# Mutating a nanobody against a fungal protein kinase

The target was a non-specific serine/threonine protein kinase from the Leotiomyceta group of fungi, possibly a single domain of the full protein.

Target sequence: MKANPPEIVPKADLEVLDQEITDERGLYRIRAGNRVHYLTIPTTVFDDDTMSKPFLLIPHLPDFPNTNWTRMTIPREEHGALAHTISLDPLPELHFTFHENLVDILLLDKITQLHPGVLEVLYNGWPAIAKYSCFWDFHRIQRENWAYDIFHNDHDKGQALIAPRVLGHLTENGRPIGLLLEKIEGVLVSIKDREKCEKALRILHAEPIRLVHGDVNRYNMIVDANDSNVRLIDFEHAEQYDESKARKEIESLTAELTEETGRGGTVWF

Starting nanobody (VHH): DVQLVESGGGLVQPGGSLRLSCAASESISSIRFLAWYRQGPGEQRELVAVIKLDGIAAYADSVKGRFTISRDNAKNMVYLLMSNLRPEDTAVYYCNRYLYEPWGQGTQVTVSS

Predicted starting complex, target first:
Amino acid sequence: MKANPPEIVPKADLEVLDQEITDERGLYRIRAGNRVHYLTIPTTVFDDDTMSKPFLLIPHLPDFPNTNWTRMTIPREEHGALAHTISLDPLPELHFTFHENLVDILLLDKITQLHPGVLEVLYNGWPAIAKYSCFWDFHRIQRENWAYDIFHNDHDKGQALIAPRVLGHLTENGRPIGLLLEKIEGVLVSIKDREKCEKALRILHAEPIRLVHGDVNRYNMIVDANDSNVRLIDFEHAEQYDESKARKEIESLTAELTEETGRGGTVWF
Amino acid sequence: DVQLVESGGGLVQPGGSLRLSCAASESISSIRFLAWYRQGPGEQRELVAVIKLDGIAAYADSVKGRFTISRDNAKNMVYLLMSNLRPEDTAVYYCNRYLYEPWGQGTQVTVSS
């Protein structure tokens, strides 16, 4: 018979999964066994090293009750101790899950972190992309999920593939927070690929899809090694079709495909 | 493009019901996602409900089980049926395409005894 779980989660069992530190505060996604908790800590509470380095931070945290709570705020020290509040406030989740496959993000085998909220993972023996949001930027994954909901229906109708396939939704304790996507094997586009980039954008703009990408640049387009077609990625700025915006995307291609500074694009191929 | 005009707001006692309507200037039969949002006093605008073309809907946790979104594509109408209203439901309610700007004028709902 197993012993009763401890009332307080041991500090050795805590793991910082994600962090974002601004001038004013640190935001932390922290795993405690099967639970995940979200902390907000002003930058005035600990020095910069402690705020940015999990192995320094964790020993200084208040006790974590071994119960289902969602958020902790540590606004300041009072009388030589840390004040804190714990809440059960709901965490954000995707409004729709259109794919039947739900994948627990805590169980994925991480290969590497490509960007905040973007992991390369091993899924069923194959590389895949896990894309999710943790903090105040959840609206970005909502918009991207909306775009993929549209693509998912069109792929089932035999439409041309201009985006990665969705392999499933990522969950955190049943809460849908992201997408598990096909990893496109290939290379970033260059000016020699302009006609294929335009073709992919025109498919995006046309019926039945009728979207604009919202962030066309060479780092959001990949030449697929398997068929040499262009795949579009990073739909967090996608919008419903607008003729003026669609025209501007097409007109921008030459400039964007000759851009060499790396400005703002997402790289995860 | 399509204009969406909200109506049906008003003053309601706690526990009461109200139906909001949203009239579209053009056909909504090709609009995949339609939504109701609200903004309370001093609060940020939040999603209340969203409905797909096929009738599948999703709701904010604060309104689940009390509110129902529906769409009538033939009449170019979107509805929000609000039941068991609470004072915290007091807000300006907006009908719009999901994740789309700009916004209309909205309709005021006030829940007060």
């Amino acid at each position: 018979m197993k012993a009763n779980p401890p009332e307080i989660v041991p500090k050795a069992d805590l793991e910082v999964l994600d962090q974002e530190i601004t001038d004013e505060r640190g935001l932390y996604r922290i795993r405690a066994g099967n639970r995940v908790h979200y902390l907000t800590i002003p930058t005035t509470v600990f020095d910069d090293d402690t705020m940015s380095k999990p192995f320094l931070l964790i020993p200084h945290l208040p006790d974590f009750p071994n119960t289902n709570w969602t958020r902790m705020t540590i606004p300041r020290e009072e009388h030589g101790a840390l004040a804190h509040t714990i809440s059960l406030d709901p965490l954000p989740e995707l409004h729709f899950t259109f794919h039947e496959n739900l994948v627990d993000i805590l169980l994925l085998d991480k290969i590497t972190q490509l960007h905040p909220g973007v992991l390369e993972v091993l899924y069923n023996g194959w590389p895949a992309i896990a894309k999710y949001s943790c903090f105040w930027d959840f609206h970005r994954i909502q918009r991207e999920n909306w775009a993929y909901d549209i693509f998912h229906n069109d792929h089932d109708k035999g439409q041309a593939l201009i985006a990665p396939r969705v392999l499933g939704h990522l969950t955190e304790n049943g809460r849908p927070i992201g997408l598990l996507l096909e990893k496109i094997e290939g290379v970033l586009v260059s000016i020699k690929d302009r006609e294929k980039c335009e073709k992919a954008l025109r498919i995006l703009h046309a019926e039945p899809i009728r979207l604009v990408h919202g962030d066309v640049n060479r780092y959001n387009m990949i030449v697929d090694a398997n068929d040499s077609n262009v795949r579009l990625i990073d739909f967090e700025h996608a919008e419903q079709y607008d003729e003026s915006k669609a025209r501007k995307e097409i007109e921008s291609l030459t400039a964007e495909l000759t851009e060499e500074t790396g400005r703002g694009g997402t790289v995860w191929f | 493009d399509v204009q969406l005009v909200e109506s049906g707001g008003g003053l309601v006692q706690p526990g009461g019901s109200l139906r909001l309507s949203c009239a579209a200037s053009e056909s909504i039969s090709s609009i995949r996602f339609l939504a109701w949002y609200r903004q309370g006093p001093g609060e940020q605008r939040e999603l209340v409900a969203v409905i797909k073309l096929d009738g599948i809907a999703a709701y904010a946790d604060s309104v689940k089980g009390r509110f129902t979104i529906s769409r009538d594509n033939a009449k170019n109408m979107v509805y929000l049926l609000m039941s068991n209203l609470r004072p915290e439901d007091t807000a300006v309610y907006y009908c719009n395409r999901y994740l789309y700007e700009p916004w209309g004028q909205g309709t005021q709902v006030t829940v007060s005894s």

The site combined a helical face of the kinase, bearing Gln142, Arg143, Trp146, Asp149 and Ile150, with loops that included His95, Phe96, Glu239 and Gln240. Numbering runs sequentially along each chain, without an antibody scheme. All structures and binding effects described here were computed, and none was measured.

Each design was made by mutating the reference, meaning the best nanobody up to that point, and was then compared with it.

## Design 1: Leu99Tyr

Leu99, in the nanobody's CDR3, lay against target Arg143 and Trp146, and its backbone hydrogen-bonded to Arg143. With tyrosine there, the predicted association was favored over that of the starting nanobody, and this design became the reference.

Tyr99 kept both side-chain neighbors, but its backbone now paired with that of target Gln240, which also bonded to the backbone of nanobody Tyr98. Nanobody Leu47 lost touch with target His95. Tyrosine's broad ring suits arginine and tryptophan surfaces and may have seated CDR3 better.

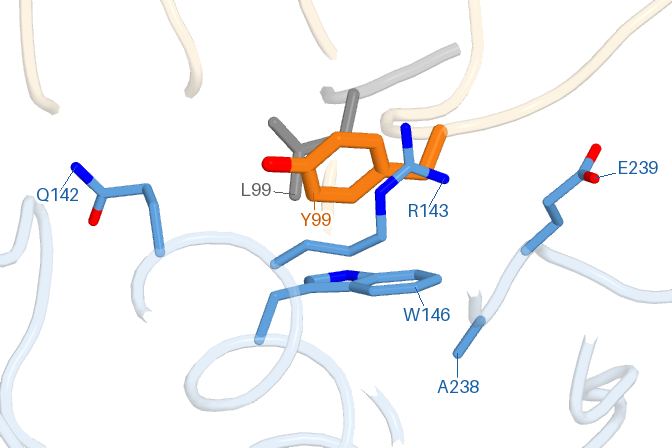
Leu99Tyr near Arg143, Trp146 and Glu239, with the old side chain gray, the new one orange and target residues blue. In every panel, a dashed line is a polar contact in that particular model; a bond that most other predictions lack is treated as absent in the text.

## Design 2: Phe33Arg

Phe33, in CDR1, rested among target Phe96, Trp146, Asp149 and Ile150. The arginine variant was predicted to bind far less tightly than the reference.

No reliable bound arrangement emerged. Although arginine could in principle pair with Asp149, this largely hydrophobic patch probably accommodated a charge poorly.

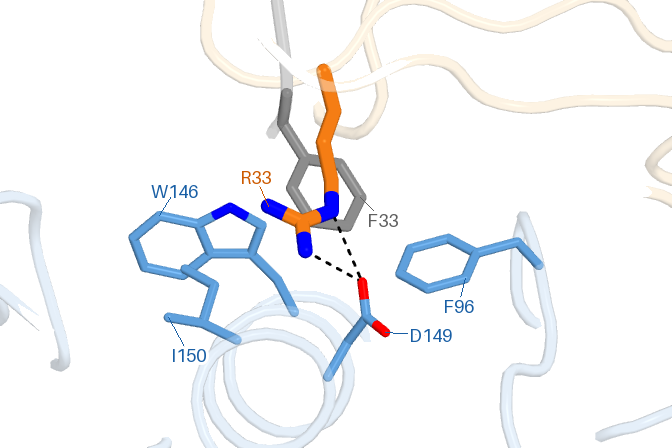
Phe33Arg with target Phe96, Trp146, Asp149 and Ile150.

## Design 3: Arg32His + Phe33Tyr

In the reference, Arg32 of CDR1 touched target Ile150, hydrogen-bonded to its backbone and formed a salt bridge with Asp154. Phe33 occupied the adjacent hydrophobic patch. With both replaced, computed binding came out weaker.

His32 retained only the packing on Ile150. Tyr33 kept the phenylalanine's contacts and added a hydrogen bond to target Asp149. This design alone could not assign the loss to either mutation.

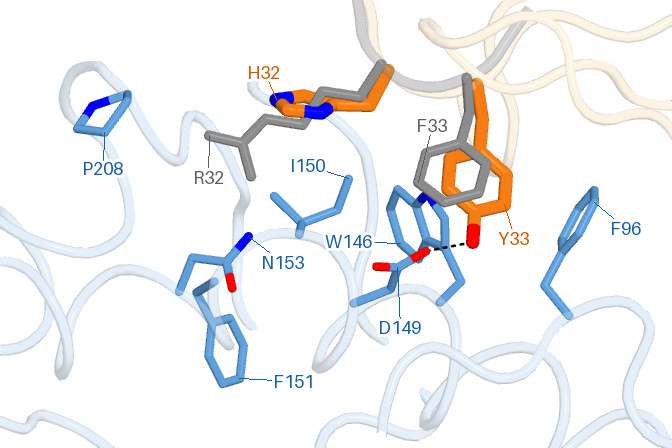
Arg32His + Phe33Tyr near target Phe96, Trp146, Asp149 and Ile150.

## Design 4: Phe33Ile

Isoleucine replaced the CDR1 ring that spanned target Phe96, Trp146, Asp149 and Ile150. In the model, the variant looked like a much poorer binder than the reference.

It could not be placed on the kinase with confidence. Hydrophobicity alone seemed insufficient, perhaps because a shorter, branched side chain could not cover the same surface as a flat ring.

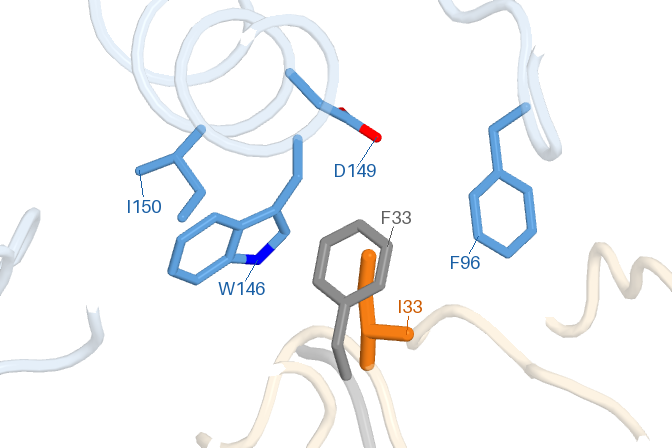
Phe33Ile among target Phe96, Trp146, Asp149 and Ile150.

## Design 5: Ile56Leu + Tyr99Leu

Ile56, in CDR2, touched target Phe96, while Tyr99 lay against Arg143 and Trp146 and paired with the Gln240 backbone. The two mutations together were expected to lower affinity.

Both leucines kept their packing partners, but the backbone bond from position 99 to Gln240 disappeared. Undoing the mutation of design 1 was the likely cause, although Ile56Leu could have contributed.

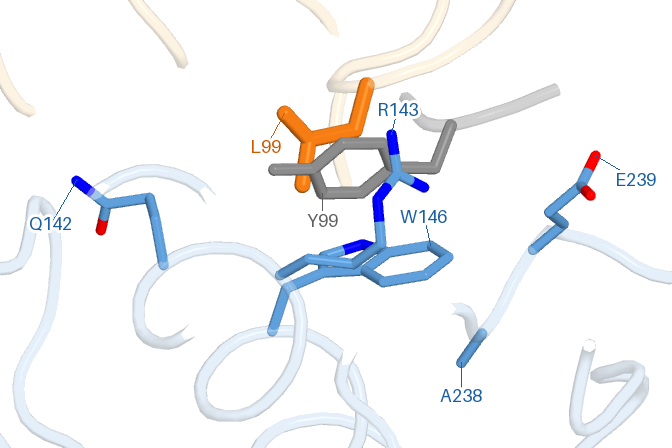
Tyr99Leu beside target Arg143, Trp146 and Glu239.

## Design 6: Val50Tyr + Tyr100Thr

Val50 of CDR2 sat against target Phe96, and Tyr100 of CDR3 against target Gln240. For the double mutant, the modelled association was strongly disfavored relative to the reference.

The calculation gave no dependable complex. Tyrosine may have crowded Phe96, or threonine may have removed useful packing on Gln240.

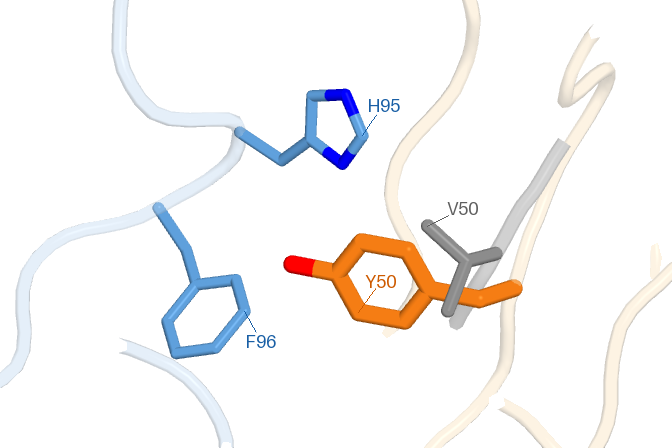
Val50Tyr with target His95 and Phe96.

## Design 7: Phe33Tyr + Tyr99Phe

These mutations added a hydroxyl to the ring contacting target Phe96, Trp146, Asp149 and Ile150, and removed one from the ring contacting Arg143 and Trp146. The variant was predicted to bind much less tightly than the reference.

Tyr33 hydrogen-bonded to Asp149 in place of packing against it. Phe99 kept its neighbors and its backbone bond to target Gln240, and also reached Gln142. These modest changes did not explain so large a loss.

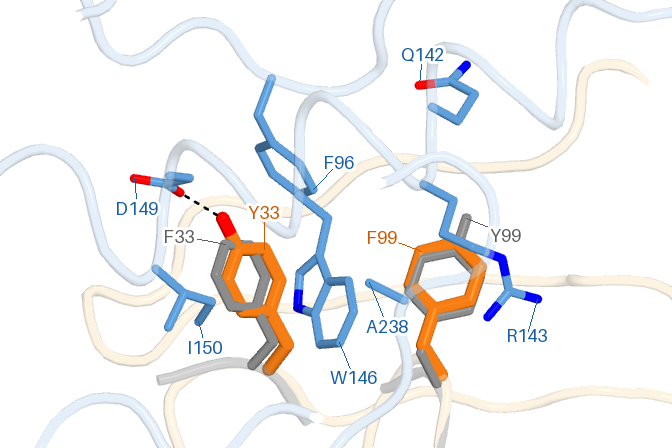
Phe33Tyr + Tyr99Phe with target Phe96, Arg143, Trp146 and Asp149.

## Design 8: Lys52Leu + Tyr100His

Lys52, in CDR2, lay against target Phe96 and formed a salt bridge with Asp149, while Tyr100 touched Gln240. With both mutations, predicted binding came out far weaker.

The variant had no trustworthy position on the target. Leucine could not preserve the salt bridge, a plausible cause, but the effect of His100 could not be separated from it.

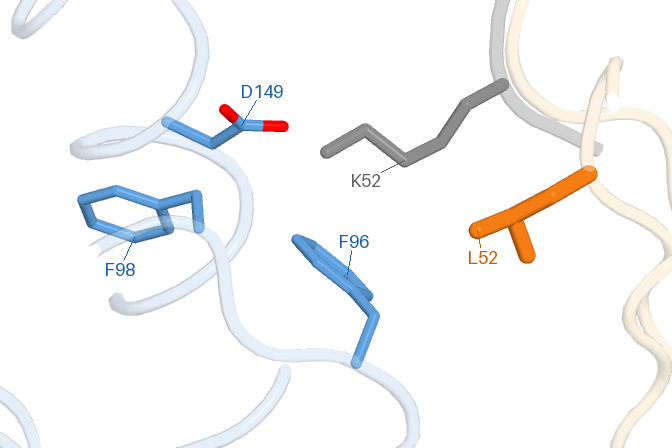
Lys52Leu near target Phe96, Phe98 and Asp149.

## Design 9: Ile56Val

This mutation trimmed a carbon from a CDR2 side chain that touched target Phe96. In the model, the variant looked neither better nor worse than the reference and was not carried forward.

Val56 still reached Phe96, suggesting that the extra carbon contributed little.

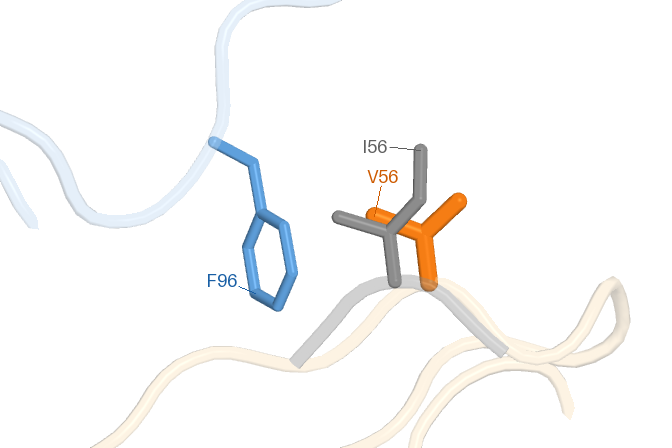
Ile56Val beside target Phe96.

## Design 10: Lys52Arg

Arginine replaced the lysine that touched target Phe96 and paired with Asp149. The mutation was expected to leave affinity about the same, and the reference kept Lys52.

Arg52 preserved both interactions and added a hydrogen bond to the backbone of target Thr97. Nanobody Arg32 also formed a salt bridge with Asp149. Either long, positive side chain apparently suited position 52, and the extra bonds brought no clear benefit.

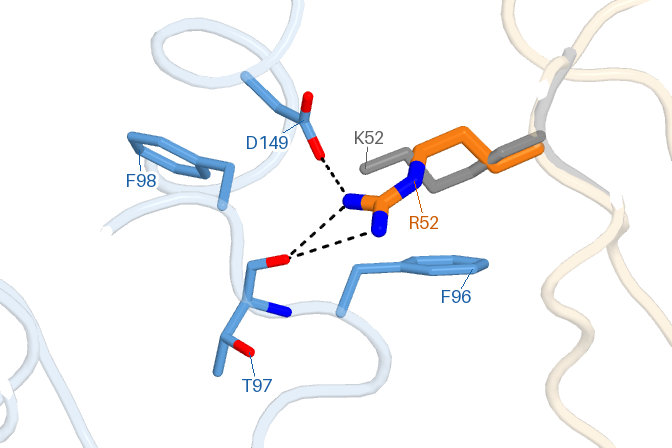
Lys52Arg with target Phe96, Thr97, Phe98 and Asp149.

## Design 11: Ala58Asn + Tyr99Gly

Ala58, in CDR2, fitted against target His95 and Phe96, and Tyr99 covered Arg143 and Trp146. The predicted association of the double mutant was heavily disfavored relative to the reference.

No convincing binding mode was found. Glycine removed the ring and may have loosened CDR3, while asparagine put a larger, polar group beside Phe96. Either could have been responsible.

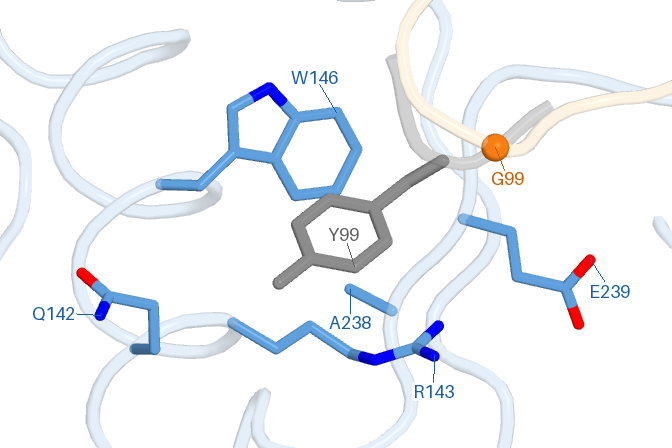
Tyr99Gly laid onto the earlier design's pose, near target Arg143, Trp146 and Glu239.

## Design 12: Ala58Leu

Leucine replaced the methyl side chain that met target His95 and Phe96. This variant was predicted to bind far less tightly than the reference.

Leu58 touched the same residues, so the contacts alone did not explain the loss. Limited room was a reasonable inference, consistent also with the asparagine in design 11.

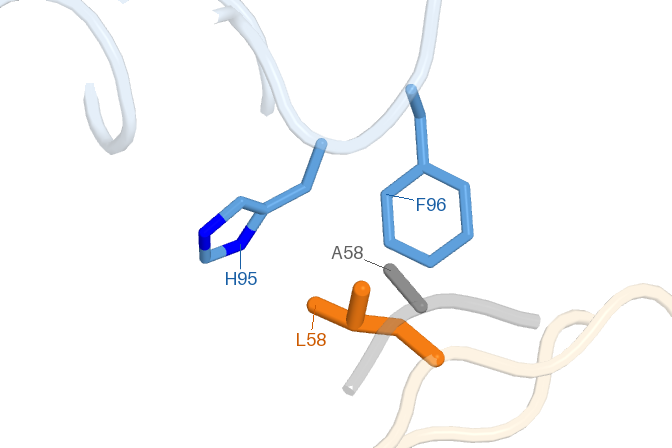
Ala58Leu against target His95 and Phe96.

## Design 13: Val50Thr

Val50 contacted target Phe96, and threonine kept its shape while exchanging a methyl for a hydroxyl. Computed binding came out much weaker than for the reference.

The complex could not be modelled with confidence. Since size barely changed, burying a polar group against Phe96 was the likely penalty.

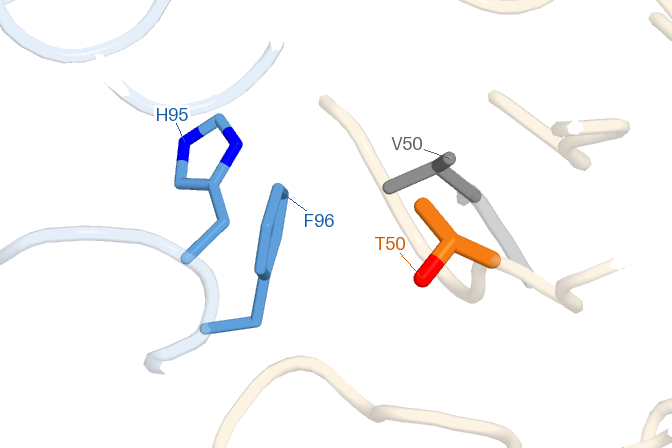
Val50Thr near target His95 and Phe96.

## Design 14: Phe33Tyr

Here the ring among target Phe96, Trp146, Asp149 and Ile150 gained a hydroxyl with no accompanying mutation. By prediction, the variant looked like a worse binder than the reference.

Tyr33 kept every neighbor and hydrogen-bonded to Asp149, but that bond may not have repaid the cost of stripping water from the hydroxyl. Phe33Tyr could therefore account for the loss in design 3, whereas the larger loss in design 7 suggested an added cost from Tyr99Phe.

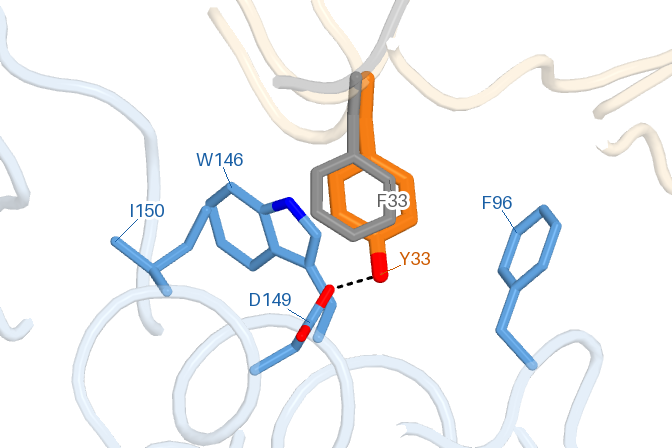
Phe33Tyr with target Phe96, Trp146, Asp149 and Ile150.

## Design 15: Arg32Lys + Tyr98Glu

Arg32 touched target Ile150 and made polar bonds to its backbone and to Asp154. Tyr98, in CDR3, lay against target Trp146 and hydrogen-bonded to His95 and, through its own backbone, to Gln240. The pair of mutations was expected to raise affinity, and this design became the reference.

Lys32 kept only the Ile150 packing. Glu98 lost the His95 bond but retained the other interactions, and nanobody Tyr99 gained contact with target Glu239. These changes did not readily explain the gain, and neither mutation was tested alone.

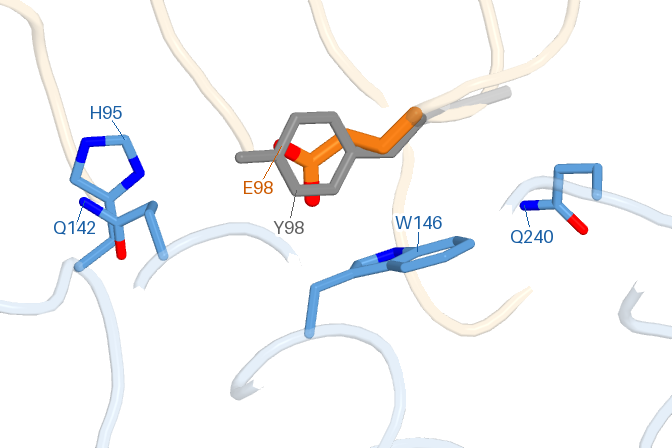
Tyr98Glu with target His95, Gln142, Trp146 and Gln240.

## The resulting complex

Design 15 was the best overall, carrying Arg32Lys + Tyr98Glu + Leu99Tyr. It was predicted to bind far better than the starting nanobody, with a confidently modelled interface. Nanobody Glu101 formed a salt bridge with target Lys245, although it also lay near the like charge of Glu239.

Final sequence: DVQLVESGGGLVQPGGSLRLSCAASESISSIKFLAWYRQGPGEQRELVAVIKLDGIAAYADSVKGRFTISRDNAKNMVYLLMSNLRPEDTAVYYCNREYYEPWGQGTQVTVSS

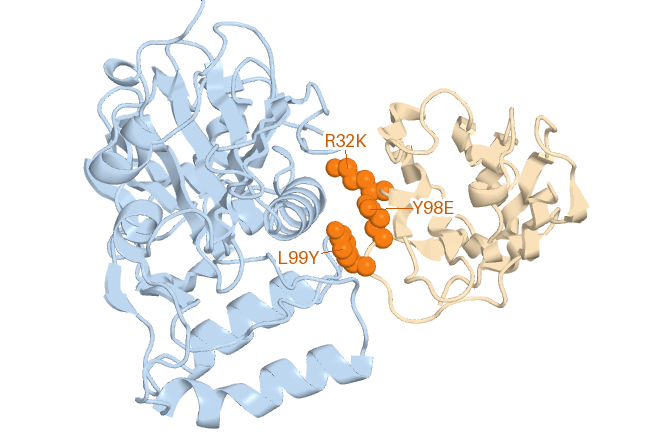
The whole final complex, with the target pale blue, the nanobody pale orange and side chains that differ from the start as orange spheres.

## What the predictions favored

Around target Phe96 and Trp146, the predictions favored closely fitted nonpolar side chains on the nanobody: phenylalanine at 33, valine at 50, alanine at 58 and isoleucine or valine at 56. Lysine or arginine at 52 complemented target Asp149. In CDR3, tyrosine was preferred at 99, against target Arg143 and Trp146, with the backbone bonded to Gln240. Lys32 and Glu98 were favored as a pair. Tyr100 was replaced only in double mutants, both predicted to bind far worse, so its own importance remained uncertain.

The changes to avoid were a charge, a hydroxyl or loss of the ring at 33, polarity at 50 and bulk at 58. At this site, shape and polarity appeared to matter more to predicted binding than additional hydrogen bonds.